# Designing a minibinder for the sheet face of an AtuA-like domain

An exposed β-sheet poses a mixed chemical problem: a binder has to cover its nonpolar side chains while accommodating the charges and backbone groups around them. Here the sheet belonged to an AtuA-like ferredoxin-fold domain-containing protein from Burkholderiaceae, and the binder was a helical miniprotein of 94 residues.

Target sequence: MEHPLTLKDIALARSGDKGDKVNIGLFAKDAPAFETIRSKVTTTTLKRHFELMPWTDIEVYEVGNIMALNIILSGALPGGGPQSLRVDNLAKTMASALLRMRIS

Starting binder: MSALLQSLQRLMFFFGFADDERGRSVYRRASRLYEEYGRRSAPADADALADELVAILRELLRSDDEDHREIARVLFRQAGLSDRYDEYMRRLNQ

In silico complex, binder last:
Amino acid sequence: MEHPLTLKDIALARSGDKGDKVNIGLFAKDAPAFETIRSKVTTTTLKRHFELMPWTDIEVYEVGNIMALNIILSGALPGGGPQSLRVDNLAKTMASALLRMRIS
Amino acid sequence: MSALLQSLQRLMFFFGFADDERGRSVYRRASRLYEEYGRRSAPADADALADELVAILRELLRSDDEDHREIARVLFRQAGLSDRYDEYMRRLNQ
Repeated sequence: MEHPLTLKDIALARSGDKGDKVNIGLFAKDAPAFETIRSKVTTTTLKRHFELMPWTDIEVYEVGNIMALNIILSGALPGGGPQSLRVDNLAKTMASALLRMRIS
Repeated sequence: MSALLQSLQRLMFFFGFADDERGRSVYRRASRLYEEYGRRSAPADADALADELVAILRELLRSDDEDHREIARVLFRQAGLSDRYDEYMRRLNQ
């Protein structure tokens, strides 16, 4: 039996911060992958997936011309910009955590 | 042609928040190429842009960051450059 599919199988993700927000760019590897992502990655599923992390709101924006989503977690970095390497580790963790979301 | 320009946009989006020198360099190069070739349609311009894009993607394939290597592999395929990728990989095995 194969492992269940996750976003990592069909997409790449990069995250960064601006103020107290985290941005995650989620990139489909091809057009069929993008259709799956559009259907499965929503504010509802993201709030469930990140339920134990600090955020006050989650927004999803389509960037269809490049088969990507722009995901914004507000309130994820209290106090704003990075003063230490801890913020950099959190940003990498967020993208990796997103990619573990199951899609099957 | 359109696939080459879209690949530049994907690089710009992927590296838009880069805080390392390689990522910022890729962003600036992709942005410059997009502006330079964005309104061109001649076949020779497509060949020239493809050469420039391949140069960027090869640099990413040599990165210590697996995400850099993976986005490069994806873009070789999406840009219609799989033959260039296969040739490069064959050379590395020699």

All structures were predicted, and every effect on binding was computed from them rather than measured. Each step made two swaps in the template, meaning the best binder up to that point.

## The sheet face and its rim

Step 1 combined Gln6→Thr in helix 1 with Glu70→Tyr in helix 4, and the design ranked far worse. Gln6 had only grazed the target's Asn65 and Ile66, whereas Glu70 had rested on its Leu12 and formed a salt bridge with its Lys29. The variant could not be placed reliably. Losing the charge pair was a plausible cause, though neither swap was tested alone.

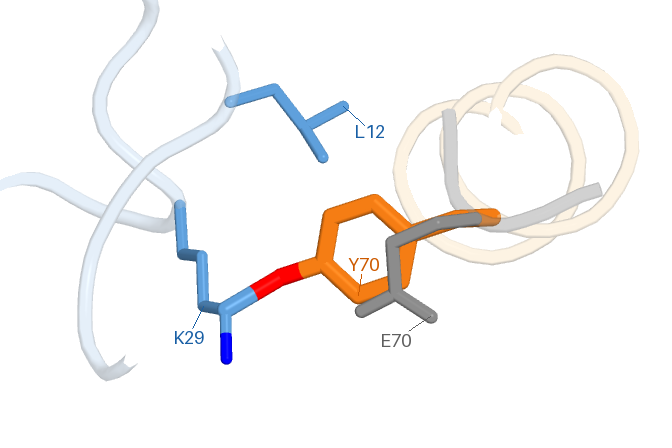
Glu70→Tyr beside target Leu12 and Lys29, with the old side chain gray, the new one orange and target residues blue. These views use one predicted model apiece and draw its polar contacts as dashes; a bond that most other predictions lack is treated as absent in the text.

Step 2, Val74→Tyr and Gln78→Arg in helix 4, brought a predicted loss. Val74 had lain against target Lys29, and Gln78 had hydrogen-bonded to that lysine's backbone. No dependable complex emerged, so crowding by tyrosine and repulsion between arginine and lysine remained conjectures.

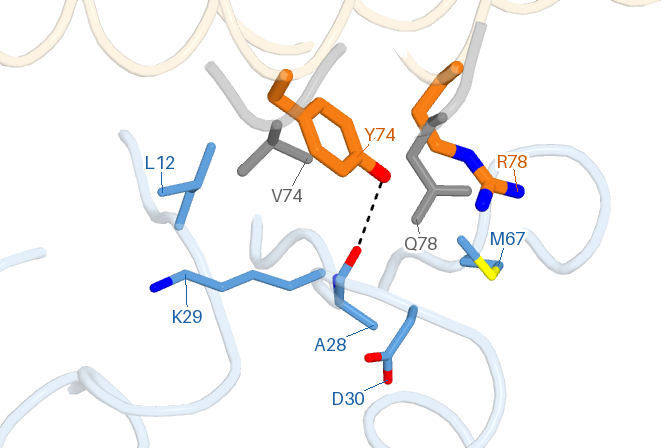
Val74→Tyr and Gln78→Arg near target Lys29, Asp30 and Met67.

With Phe13→Ile in helix 1 and Ile71→Phe in helix 4, step 3 weakened the modelled interaction. Phe13 had covered the target's Gly25, Phe27, Ile66 and Ala68, of which isoleucine reached only Phe27 and Ile66. Phe71 kept target Leu12 and added Phe27, while binder Phe14 lost Leu12. The shorter, branched side chain at 13 probably covered the sheet less well.

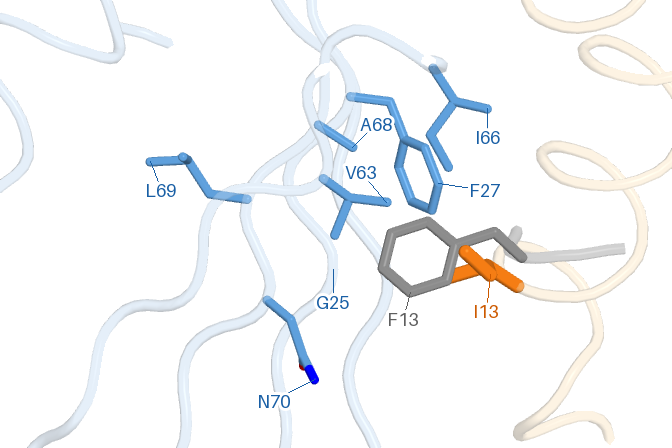
Phe13→Ile over target Gly25, Phe27, Ile66 and Ala68.

Step 4 paired Arg10→Glu in helix 1 with Glu70→Asn and was predicted to bind far worse. Arg10 had leaned on target Ile66 and hydrogen-bonded to the backbone there and at Ala28. Glutamate cannot donate such bonds, and asparagine cannot replace the salt bridge to target Lys29. Either loss might explain why the binder found no convincing position.

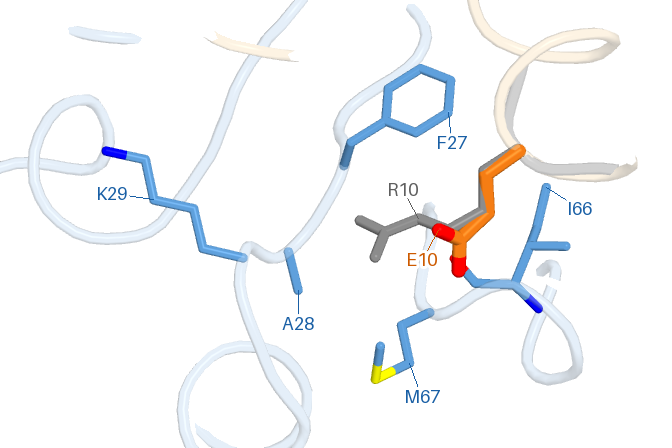
Arg10→Glu, overlaid on the template's pose, near target Phe27, Ala28 and Ile66.

In step 5, Arg77→His and Gln78→Phe in helix 4 ranked worse. Arg77 had brushed target Lys29, and histidine made no lasting contact. Phe78 reached target Met67 but gave up the hydrogen bond to the Lys29 backbone. The new packing apparently did not offset the costs of this pair.

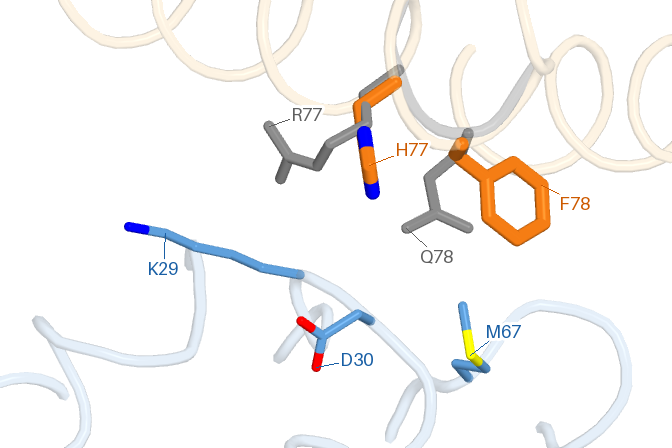
Arg77→His and Gln78→Phe beside target Lys29, Asp30 and Met67.

## Around the target's Arg14 and Ile66

Step 6 introduced Phe14→Ile in helix 1 and Asp65→Tyr in a loop, and the modelled interaction got weaker. Binder Phe14 had spanned the target's Leu12, Arg14 and Phe27, but isoleucine missed Leu12. Tyr65 offered no stable contact in place of aspartate's salt bridge to target Arg14. Binder Phe15 moved against that arginine, while Gln9 left target Ile66. Both packing and charge may have contributed.

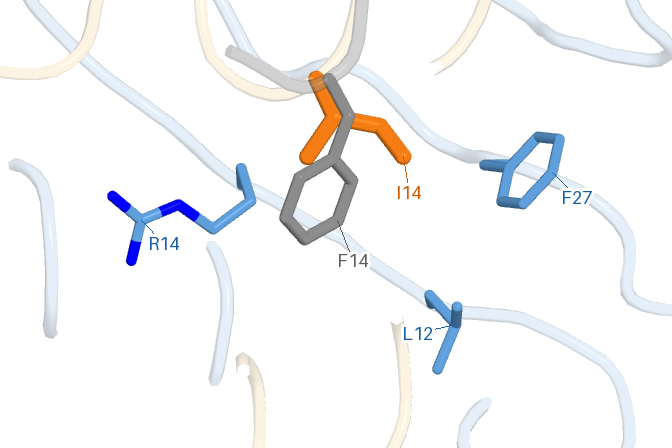
Phe14→Ile among target Leu12, Arg14 and Phe27.

Step 7, Gln9→Phe in helix 1 with Asp65→Glu, left the ranking about the same, so the template stayed. Phenylalanine lay on target Ile66 as glutamine had. Glu65 kept the negative charge but only skimmed target Arg14, while binder Phe17 gained contacts with the target's Arg14, Ile24 and Gly25. The lost salt bridge was perhaps dispensable, or was balanced by this packing.

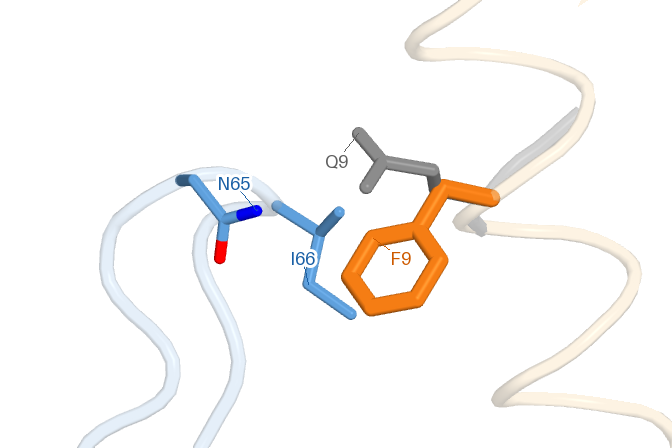
Gln9→Phe next to target Asn65 and Ile66.

Arg10→Glu returned in step 8 alongside Asp65→Asn, for a large predicted loss. The swaps removed the side chain that bonded to the target's Ala28 and Ile66 backbone and a charge partner for its Arg14, leaving no trustworthy pose. Since step 7 had tolerated losing that salt bridge, suspicion fell mainly on Glu10.

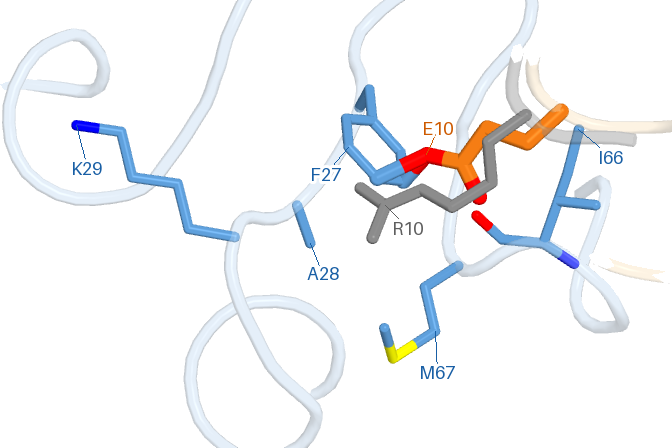
Arg10→Glu near target Ala28, Lys29 and Ile66.

## The target's Leu12, Phe27 and neighbouring backbone

Step 9 tried Phe14→Gln with Glu70→Asp and was predicted to bind worse. A polar amide replaced the ring over the target's Leu12, Arg14 and Phe27, and the acid paired with its Lys29 became shorter. Poorer burial and reach were both possible, but the binder's placement was too uncertain to tell.

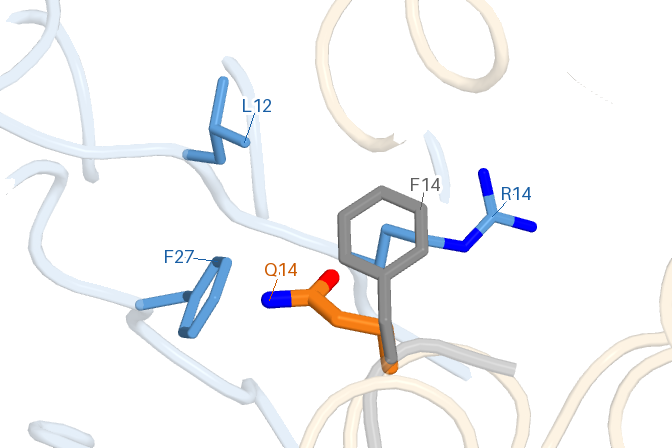
Phe14→Gln beside target Leu12, Arg14 and Phe27.

After Phe13→Trp and Phe14→Asp in step 10, the design ranked far worse. The original rings had shared target Phe27 and covered the sheet around it. No reliable arrangement was found for the variant. Tryptophan may have been too bulky, and aspartate costly to bury even with target Arg14 nearby.

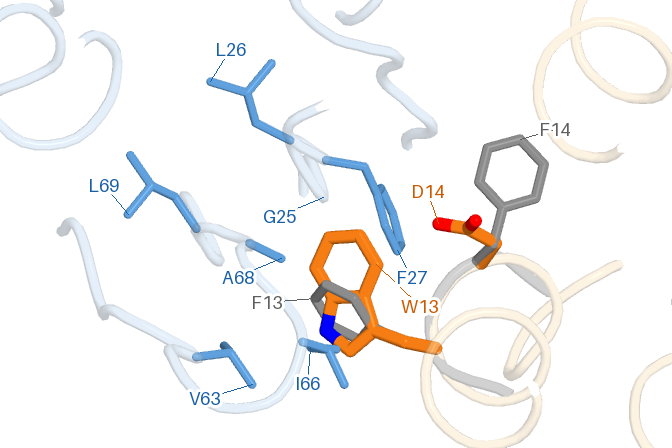
Phe13→Trp and Phe14→Asp, overlaid on the template's pose, near target Gly25, Phe27, Ile66 and Ala68.

Step 11, Arg10→Pro and Glu70→Pro, made the modelled interaction much weaker. It removed the partners of the target's Ala28 and Ile66 backbone and of its Lys29, and no credible complex resulted. Proline also lacks the backbone NH that helices rely on, so the binder's fold may have suffered.

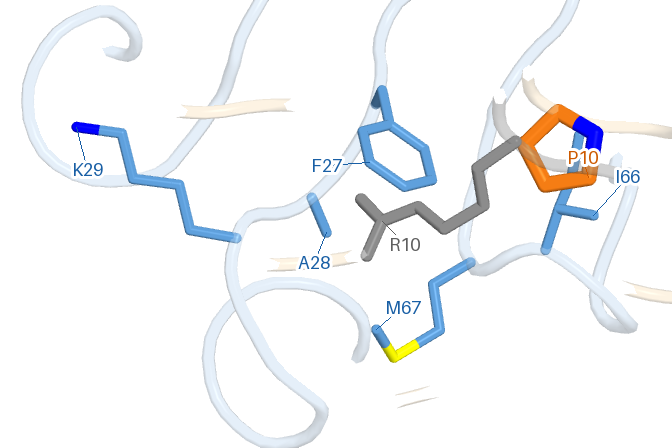
Arg10→Pro near target Phe27, Ala28 and Ile66.

Step 12 combined Phe13→Met with Ala55→Glu in helix 3, and a predicted gain made this design the template. Methionine kept the target's Phe27, Ile66 and Ala68, gave up its Gly25 and reached its Asn70. Position 55 had no persistent target contact before or after. A better fit of the flexible methionine was the likelier explanation, although an indirect effect of Glu55 could not be excluded.

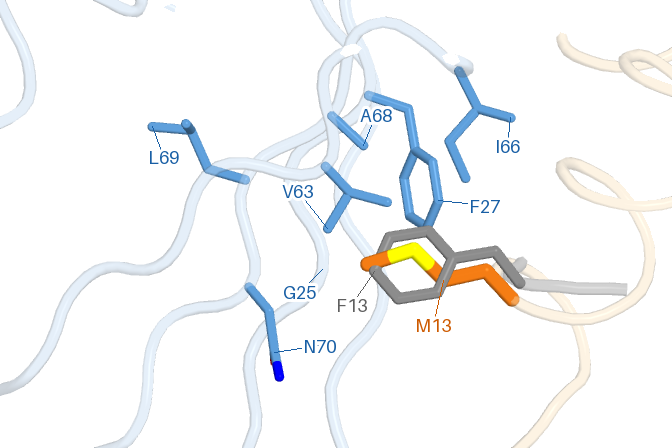
Phe13→Met over target Phe27, Ile66, Ala68 and Asn70.

## The polar edges

In step 13, Gly16→Glu in a loop and His68→Asn in helix 4 ranked better, and both were kept. Gly16 had made no regular contact, whereas glutamate formed a salt bridge with target Lys18. Neighbouring binder Phe17 also gained target Ser15. Asn68, like histidine, only grazed target Arg14, so the contacts pointed to the new charge pair without isolating it.

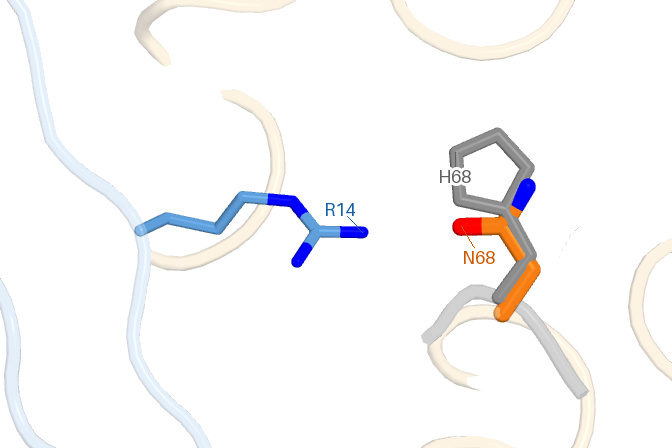
His68→Asn beside target Arg14.

Step 14, Gln9→Glu and Arg10→Lys, left predicted binding essentially unchanged and was not carried forward. Glu9 preserved the hydrogen bond to target Asn65 and the contact with its Ile66. Lys10 still lay against the target's Phe27 and Ile66 and bonded to the Ile66 backbone, though no longer to Ala28. A long, positive hydrogen-bond donor seemed sufficient here.

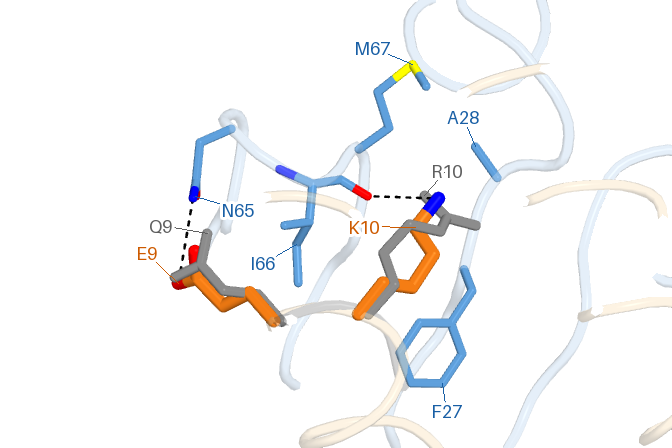
Gln9→Glu and Arg10→Lys near target Phe27, Ala28, Asn65 and Ile66.

## The nonpolar surface from the target's Leu12 to Met67

Ile71→Met and Gln78→Leu strengthened the modelled interaction in step 15, and both entered the template. Met71 retained target Leu12 and extended to its Phe27. Leu78 stayed against target Met67, which glutamine had also reached by then, but lost the bond to the Lys29 backbone. Elsewhere, binder Met13 gained target Val63, binder Asn68 hydrogen-bonded to target Arg14, and target Leu12 exchanged binder Phe14 for Asp67. The pair probably seated the helices better, though the credit could not be divided.

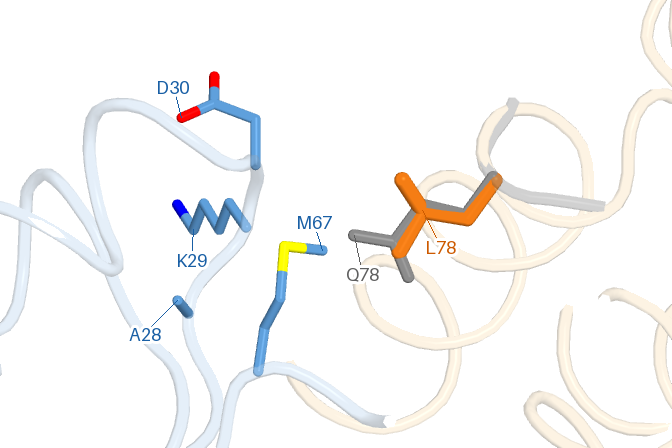
Gln78→Leu beside target Lys29, Asp30 and Met67.

Step 16, Met13→Ile with Arg77→Gln, was predicted to bind worse. Met13 had touched the target's Phe27, Val63, Ala68 and Asn70, and isoleucine kept only Phe27. Gln77 lost the hydrogen bond that arginine made to the target's Lys29 backbone in this template. Binder Phe17 gained target Lys18, while Gln6 left target Ile66. The shrunken footprint echoed step 3, again suggesting that isoleucine lacked the reach for position 13.

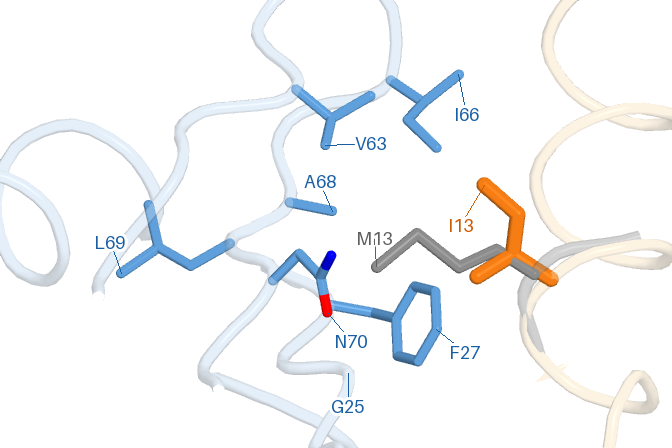
Met13→Ile over target Phe27, Val63, Ala68 and Asn70.

With Gln6→Ala and Met71→Phe, step 17 ranked about level with the template and was not adopted. Ala6 only skimmed target Ile66, where glutamine had packed, and Phe71 covered the target's Leu12 and Phe27 as methionine had. Binder Arg10 lost target Phe27 and its bond to Ala28, and binder Met13 lost target Val63. The contacts did not explain why these losses cost so little.

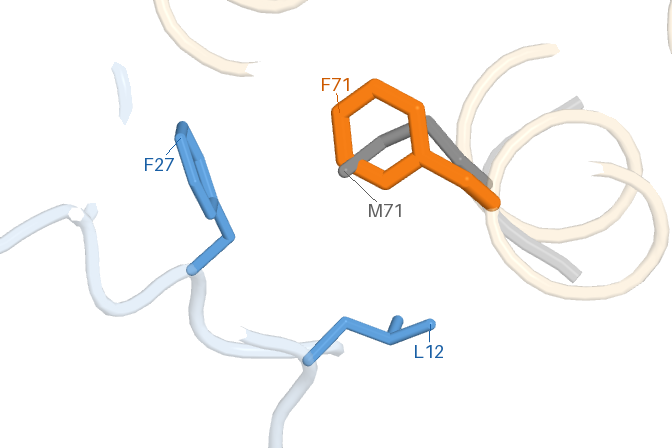
Met71→Phe against target Leu12 and Phe27.

## The whole interface

The best design came from step 15 and carried Phe13→Met, Gly16→Glu, Ala55→Glu, His68→Asn, Ile71→Met and Gln78→Leu. It ranked far better than the start, and its interface was predicted with confidence.

Final binder: MSALLQSLQRLMMFFEFADDERGRSVYRRASRLYEEYGRRSAPADADALADELVEILRELLRSDDEDNREMARVLFRLAGLSDRYDEYMRRLNQ

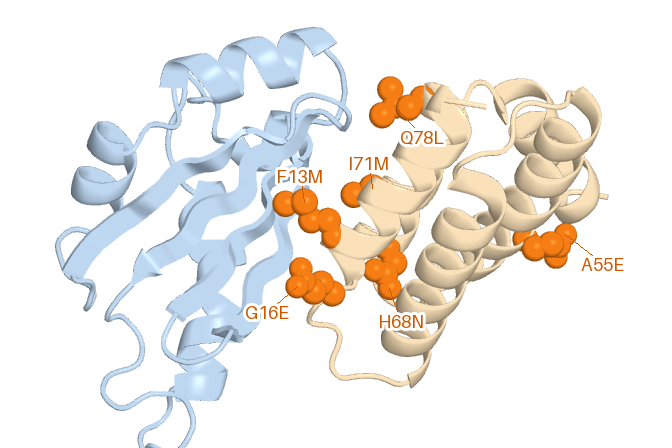
The final complex, with the target pale blue, the binder pale orange and side chains that differ from the start as orange spheres.

The predictions favored a nonpolar centre over the target's Phe27 and Leu12: a long, flexible methionine at binder position 13, phenylalanine at 14, and methionine or phenylalanine at 71, with leucine at 78 against target Met67. Around it, they favored arginine or lysine at binder position 10 to bond to the target's backbone, and glutamates at 16 and 70 facing target Lys18 and Lys29. The best design also kept Arg77 on the backbone of target Lys29, and Asp65 and Asp67 beside target Arg14. Binder positions 6 and 9 appeared more forgiving.

Because swaps came in pairs, these preferences remained inferences. On that evidence, the predictions argued against glutamate at 10, isoleucine or tryptophan at 13, smaller or polar residues at 14, replacing Glu70 or Arg77, and proline in either contacting helix.